Mutating a minibinder against a plasmid stabilization protein

Our target was a plasmid stabilization system protein from Pseudomonadota, possibly a single domain of it: MAKIGFSPKSRQDLLDIGDYIAKDNRANARRFVAKLMEQCQRIGNAPMGYVSRDDLAQGLRMAALERYVIFFRVIDNTVRIERVLHGARNLPAILERDGEDSAD

The starting binder had 69 residues: MKEEILKLYKEGKLTKRETFMILLDAMLEAREKYKAGDEEAKEEYKELREILANLPLDIRDIEDEIAKQ

This is the structural model for those sequences.
């Protein structure tokens, strides 16, 4: 089983999602962030079973929860959550910018 | 309140996940208050957001926990 870690950007993503949903309903915001973390745990059970998105970034995989997409990599026996993004956003542009800024 | 939660986390009495979710709830509550006009809550929101952004977050391996039962 893989351990789950969150990148600095993915932690910011979780906070932004919480803020966004809390505009309408704070309790729903808390519940949804918890659901995202539960989905991340499920990724750790079989991370190689999720679709590869090498087209977006080398080694990248994705899982979905509702309208959000969880992008991650498998590094040794660890799942690193790279981003958690709303599926309506320009994901290729966002992920391309991450590659330019990343020192990993 | 955030000081007490961070103390419990540092003492090993809370997991990183539990700490994150408790502080997130506090951050969202502070946001709600400051949007309603409580200017002191604005600073609390900023502090909590900064703490959360810098809190290393990891989740324990669930299968290992299940196998022990």
């Amino acid at each position: 089983m893989a351990k789950i870690g969150f990148s600095p950007k993915s932690r910011q993503d979780l906070l932004d999602i919480g803020d966004y949903i809390a505009k309408d309903n704070r309790a729903n915001a808390r519940r949804f962030v918890a659901k995202l973390m539960e989905q991340c745990q499920r990724i750790g059970n079989a991370p190689m079973g999720y679709v590869s998105r090498d087209d977006l970034a080398q080694g990248l995989r994705m899982a979905a929860l509702e309208r959000y997409v969880i992008f991650f990599r498998v590094i040794d026996n660890t799942v690193r959550i790279e981003r958690v993004l709303h599926g309506a956003r320009n994901l290729p542009a966002i992920l391309e910018r991450d590659g330019e800024d990343s020192a990993d | 309140m955030k000081e007490e939660i961070l103390k419990l986390y540092k003492e090993g009495k809370l997991t990183k996940r539990e700490t994150f979710m408790i502080l997130l709830d506090a951050m969202l509550e502070a946001r709600e208050k400051y949007k309603a006009g409580d200017e002191e809550a604005k600073e609390e929101y900023k502090e909590l957001r900064e703490i959360l952004a810098n809190l290393p977050l990891d989740i324990r391996d669930i299968e290992d926990e299940i196998a022990k039962q």

The site spanned two target helices and the N-terminal strand. Hydrophobic target residues, including Phe6, Leu15, Val33 and Met37, lay near charged ones such as Asp19, Arg26 and Arg30. The binder met them mainly through its second and third helices and the following loop.

All structures and binding changes here were computed, and none was checked by experiment. A script chose the mutations, applying each set to the best design so far.

1. We began with p.Ala53Ile, in the binder's third helix, where alanine made a backbone hydrogen bond to target Arg11. The binder's predicted hold on the target was essentially unchanged, so the starting design stayed. Isoleucine kept the bond and added packing on target Gln12 and Leu15, to no evident benefit.

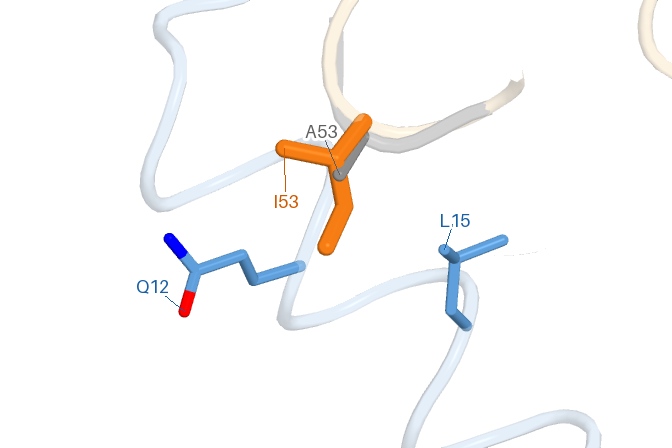
The p.Ala53Ile mutation near target Gln12 and Leu15, with the old side chain gray, the new one orange and target residues blue. Here and below, any dashes link polar atoms that lie close in one sampled model; only those that persist from model to model count as bonds in the text.

2. Next, p.Leu28Arg replaced a second-helix leucine resting on target Gly18, Ala22 and Arg26. Predicted affinity fell sharply, and the mutation was dropped. No reliable pose emerged; a long cation probably suited neither this shallow patch nor the neighboring target arginines.

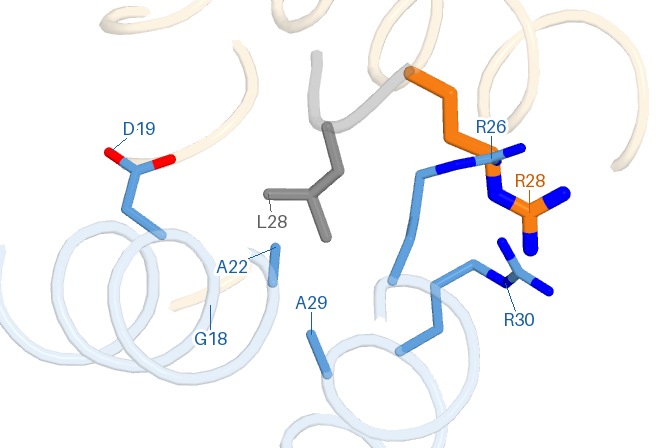
The p.Leu28Arg variant laid onto the earlier pose, near target Gly18, Ala22 and Arg26.

3. In the fourth helix, p.Ile62Asn changed a residue packed against target Gln41. The modelled variant seemed to bind about as strongly as the best design so far, which stayed. Asparagine made no lasting contact, suggesting that the packing had mattered little.

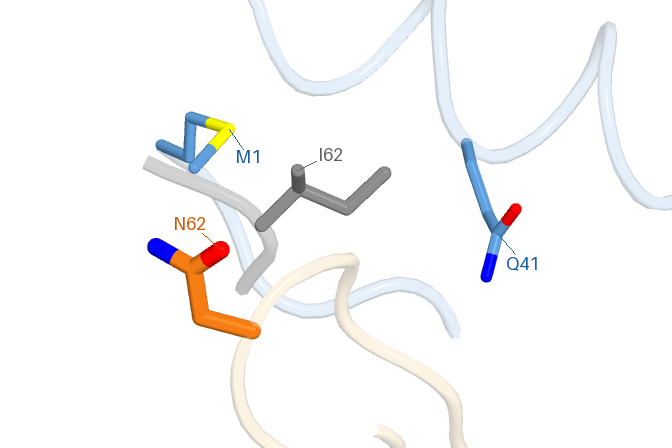
The p.Ile62Asn mutation with target Met1 and Gln41.

4. This round combined p.Ala53Leu/p.Leu55Phe/p.Asp61Gly. Binder Ala53 and Leu55 made backbone hydrogen bonds to target Arg11, while loop residue Asp61 had no stable partner. The trio probably tightened binding, by prediction, and was carried forward. Leu53 added packing on target Gln12 and Leu15, Phe55 only grazed Arg11, and Gly61 bonded backbone to backbone with target Ala2. Binder Asp58 also gained a salt bridge to target Lys3. Glycine's flexibility may have helped the loop settle, but no mutation could be credited alone.

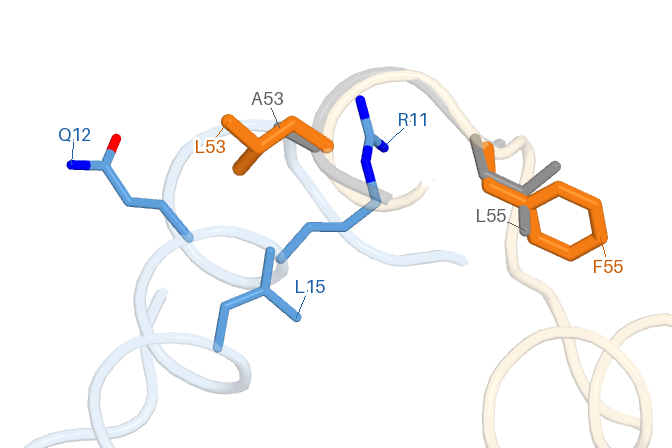
The p.Ala53Leu/p.Leu55Phe mutations with target Arg11, Gln12 and Leu15.

5. Then came p.Asp25Asn/p.Leu28Ala/p.Glu63Gln. Asp25 paired with target Arg26 and packed on Arg30, Leu28 covered the patch around target Ala22, and Glu63 touched target Asn45. The computed verdict was much weaker binding, and the set was discarded. The complex could not be placed with confidence. Losing a salt bridge and hydrophobic cover together was a plausible cause.

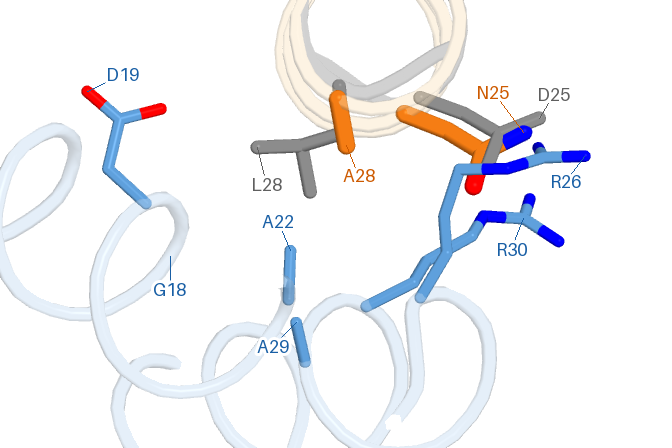
The p.Asp25Asn/p.Leu28Ala mutations laid onto the earlier pose, near target Ala22, Arg26 and Arg30.

6. With p.Glu29Asp, we shortened a second-helix acid lying against target Arg26. The predicted binder was comparable to the best design so far and was not adopted. Aspartate formed a salt bridge with Arg26, perhaps offset by binder Leu28 losing some packing.

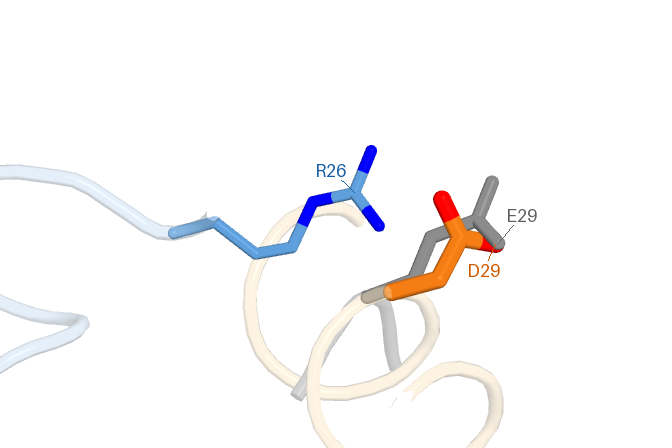
The p.Glu29Asp mutation beside target Arg26.

7. In p.Met27Tyr/p.Tyr45Trp/p.Ile59Asp, the methionine had touched target Leu15 and the tyrosine had hydrogen-bonded to target Asp19. The loop isoleucine had bonded to the backbone of target Ile4 and packed on Ile4, Phe6, Met37, Cys40 and Gln41. The modelled hold was weaker, and the set was rejected. Tyr27 took over bonding to Asp19, while Trp45 lost touch. Asp59 kept its backbone bond but left the hydrophobic pocket for target Lys3, a likely cost.

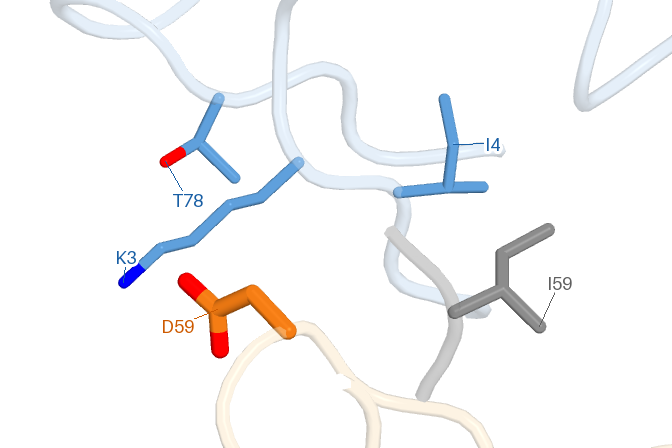
The p.Ile59Asp mutation near target Lys3 and Ile4, with the old binder laid onto the new pose.

8. The mutation p.Leu24Tyr enlarged a second-helix residue packed on target Val33. Computed affinity dropped steeply, so leucine stayed. Tyrosine reached target Leu15 as well, but binder Phe20 lost target Leu14 and Leu15, and binder Met21 lost target Ala34. The ring apparently crowded its neighbors off the surface.

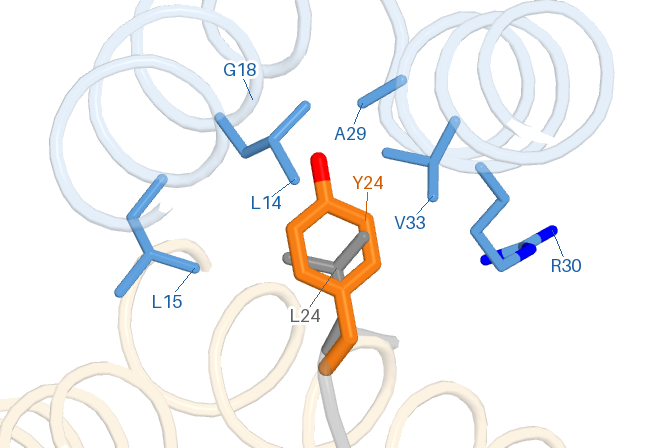
The p.Leu24Tyr mutation among target Leu14, Leu15 and Val33.

9. Next was p.Met21Trp/p.Arg49Asn/p.Asp64Glu. Met21 lay across target Arg30, Val33, Ala34 and Met37; Arg49 packed on target Leu15 and formed salt bridges with Asp16 and Asp19; Asp64 skimmed target Ala2. The variant appeared, computationally, to bind far less strongly and was set aside. Its pose was uncertain, though tryptophan's bulk and the lost positive charge were both reasonable suspects.

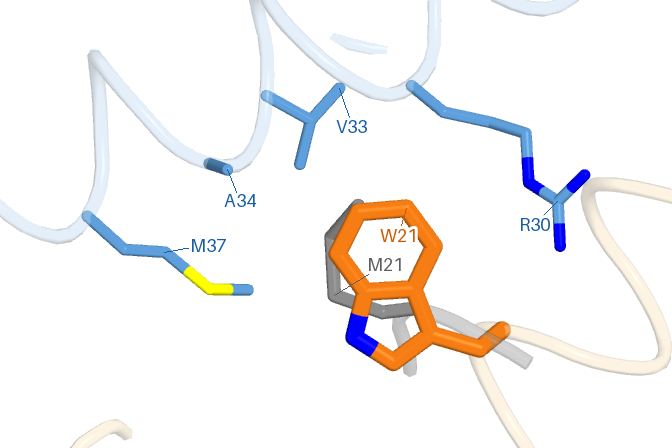
The p.Met21Trp mutation with target Arg30, Val33, Ala34 and Met37.

10. With p.Ile59Phe, we returned to the isoleucine in the pocket by target Ile4, Phe6 and Met37. Predicted binding was probably just as tight, and isoleucine stayed. Phenylalanine kept the backbone bond and all the packing except on target Cys40, so the pocket seemed to accept a larger hydrophobe.

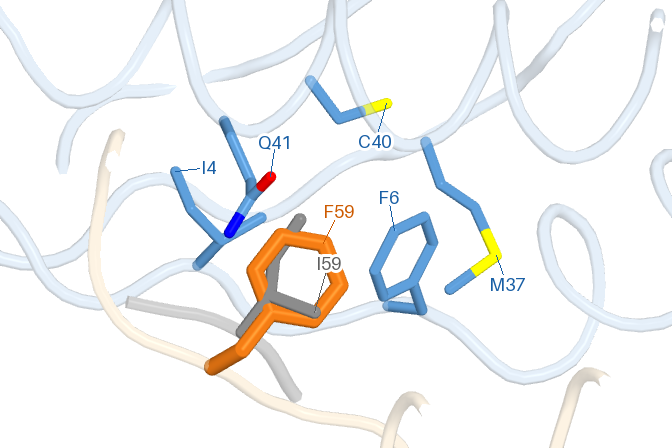
The p.Ile59Phe mutation with target Ile4, Phe6, Met37, Cys40 and Gln41.

11. Next door, p.Arg60Gln altered a loop residue with a backbone hydrogen bond to target Gln41. The prediction was for no real change, and arginine was retained. Glutamine merely brushed target Lys3 and Gln41, implying that neither the bond nor the charge was essential.

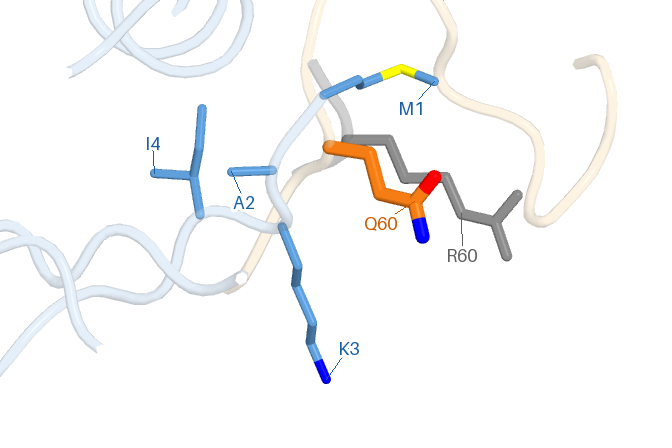
The p.Arg60Gln mutation near target Met1, Ala2, Lys3 and Ile4.

12. The set p.Met21Glu/p.Arg49Lys/p.Gly61Asp changed the methionine on target Met37, the arginine bridging target Asp16 and Asp19, and the glycine bonded to target Ala2. This gave a much weaker predicted binder, which was dropped. Glu21 and Lys49 scarcely reached the target, and Asp61 had no stable contact. Glutamate likely suited the hydrophobic patch poorly, and lysine, though positive, did not reproduce arginine's salt bridges.

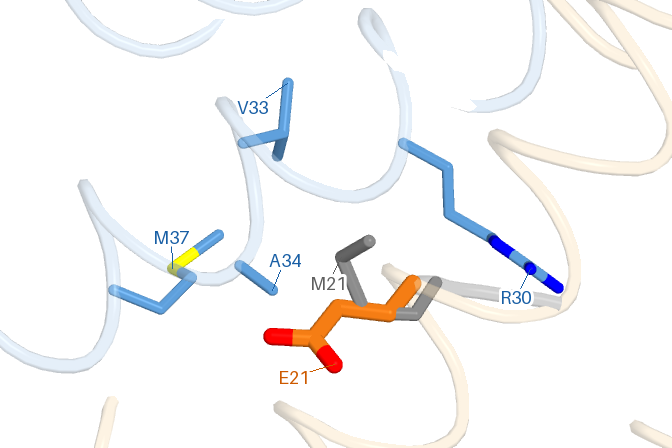
The p.Met21Glu mutation with target Arg30, Val33, Ala34 and Met37.

13. In the fourth helix, p.Asp64Lys reversed a charge that hardly touched target Ala2. The computed hold stayed about the same, and aspartate remained. Lysine only skimmed target Gln41, as expected for a peripheral position.

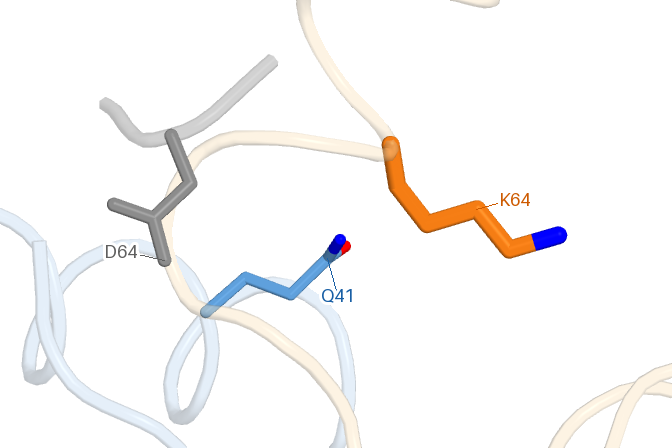
The p.Asp64Lys mutation near target Gln41, with the old binder laid onto the new pose.

14. Then p.Ile59Leu swapped the pocket isoleucine, packed on target Ile4, Phe6 and Met37, for its isomer. Predicted affinity rose, making this the best design so far. Leucine touched the same residues as phenylalanine had. Elsewhere, binder Arg17 gained a salt bridge to target Glu38, and Gly61 lost its backbone bond. Leucine's shape may have fitted better, but its contacts alone did not explain the gain.

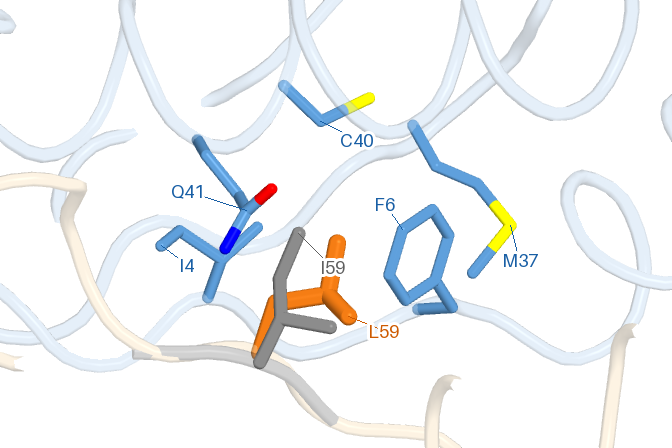
The p.Ile59Leu mutation with target Ile4, Phe6, Met37, Cys40 and Gln41.

15. In the third helix, p.Glu43Lys changed a residue with no regular target partner. The model suggested about equally strong binding, and the mutation was not kept. Lysine also stayed clear of the target, presumably facing solvent.

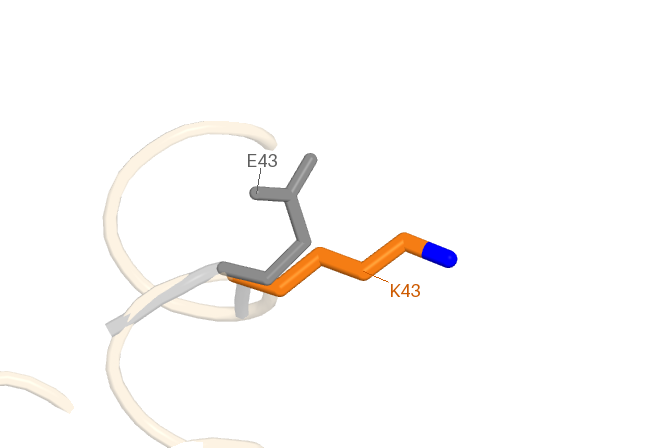
The p.Glu43Lys mutation, with no target residue close enough to draw.

16. That mutation reappeared in p.Glu43Lys/p.Leu52Gly/p.Gly61Asp. Glu43 was off the interface, Leu52 packed on target Leu15, and Gly61 lightly touched the target's N-terminus, Gln41 and Asn45. Modelled binding probably loosened, and the set was discarded. Gly52 and Asp61 made only glancing contacts, and binder Arg49 lost its packing on Leu15. Since p.Glu43Lys alone had been neutral, the other two were likelier causes; glycine both removes packing and tends to destabilize helices.

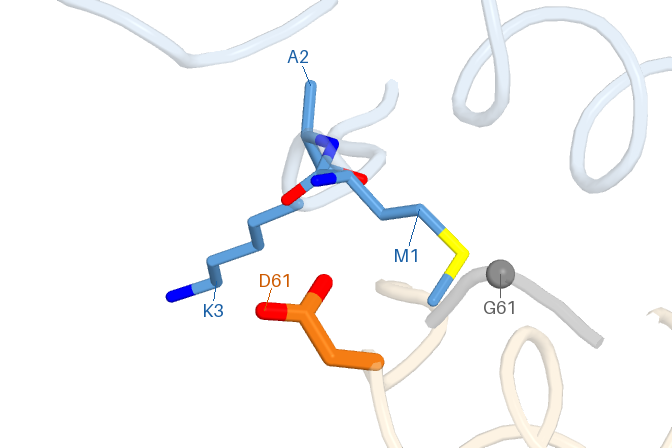
The p.Gly61Asp mutation near target Met1, Ala2 and Lys3, with the old binder laid onto the new pose.

17. In p.Leu53Thr/p.Leu57Asn/p.Leu59Met, Leu53 had packed on target Gln12 and Leu15, while Leu57 and Leu59 had shared target Phe6 and Met37. The computed result was greatly weakened binding, and the leucines stayed. The pose shifted: Thr53 lost Leu15, Asn57 only brushed target Arg11, and Met59 disengaged. The loop had probably lost its hydrophobic anchorage.

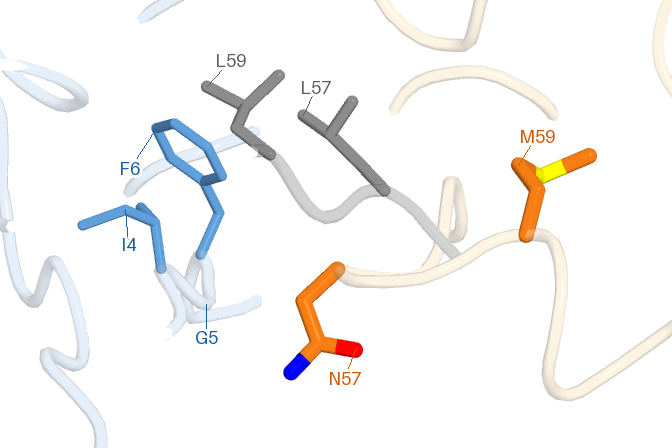
The p.Leu57Asn/p.Leu59Met mutations near target Ile4, Gly5 and Phe6, with the old binder laid onto the new pose.

18. The set p.Leu53Ala/p.Leu59Ile/p.Gly61Asp restored starting residues in place of the leucines on target Leu15 and Phe6 and the glycine near target Ala2. The predicted binder was weaker and was rejected. Ala53 kept only its bond to target Arg11, Ile59 and Asp61 had no lasting contacts, and binder Asp58 lost its salt bridge. Isoleucine had filled the pocket earlier, so its disengagement probably reflected a rearranged loop.

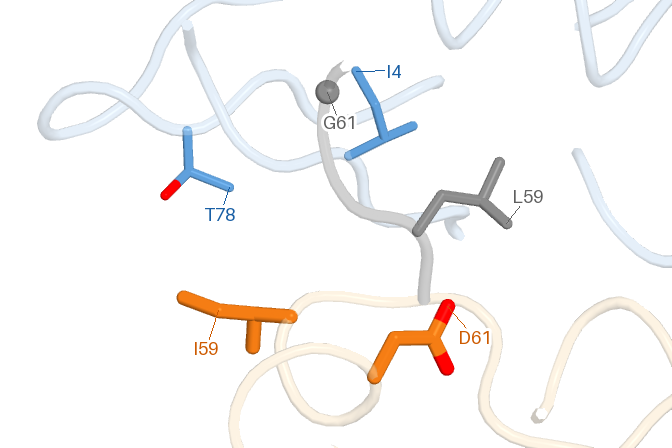
The p.Leu59Ile/p.Gly61Asp mutations with target Ile4 and Thr78, the old binder laid onto the new pose.

19. In p.Glu29Asp/p.Tyr45Lys/p.Ile62Met, Glu29 had lain against target Arg26, Tyr45 had packed on and hydrogen-bonded to target Asp19, and Ile62 had made a backbone bond to target Asn45. The predicted hold weakened, and the set was dropped. Yet Asp29 and Lys45 formed salt bridges with Arg26 and Asp19, and Met62 packed on target Glu38 and Gln41. These contacts did not explain the loss, although the missing tyrosine ring may have mattered.

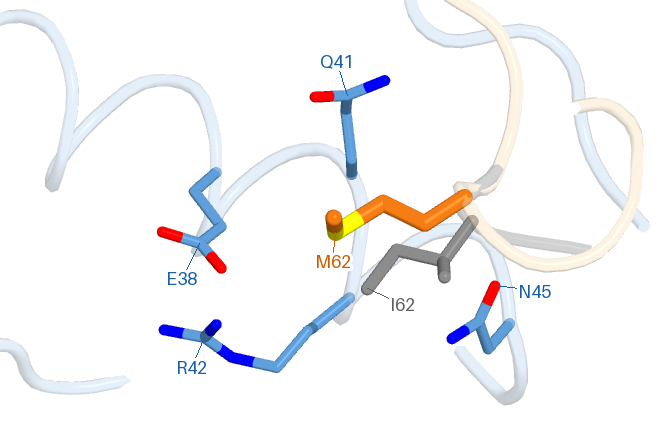
The p.Ile62Met mutation with target Glu38, Gln41, Arg42 and Asn45.

The overall best came from round 14 and carried p.Ala53Leu/p.Leu55Phe/p.Ile59Leu/p.Asp61Gly. It had a confidently modelled interface and was predicted to bind better than the start.

Its sequence was: MKEEILKLYKEGKLTKRETFMILLDAMLEAREKYKAGDEEAKEEYKELREILLNFPLDLRGIEDEIAKQ

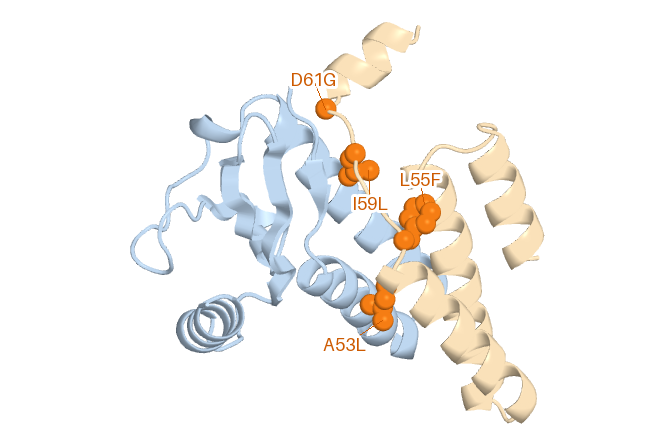
The final complex, with the target pale blue, the binder pale orange and the side chains that differ from the start as orange spheres.

So what did this target want? The predictions favored a closely fitted hydrophobic second helix, with binder Phe20, Met21, Leu24 and Leu28 covering the surface from target Leu15 to Met37. They also favored a hydrophobic loop, with Leu57 and Leu59 on target Phe6 and Met37. Single mutations gave the clearest evidence: leucine was preferred at 24, 28 and 59, while tyrosine at 24 and arginine at 28 were the changes to avoid.

Around that core, the favored design set binder Asp25 against target Arg26 and Arg30, and Arg49 and Tyr45 against target Asp19, with Leu52 and Leu53 on target Leu15 and glycine at 61. These preferences rested on combined mutations, as did the cautions against bulk or charge at 21 and polar residues at 57 and 59. Binder positions 29, 43, 60, 62 and 64 each tolerated a single change, and extra contacts alone did not reliably improve predicted binding.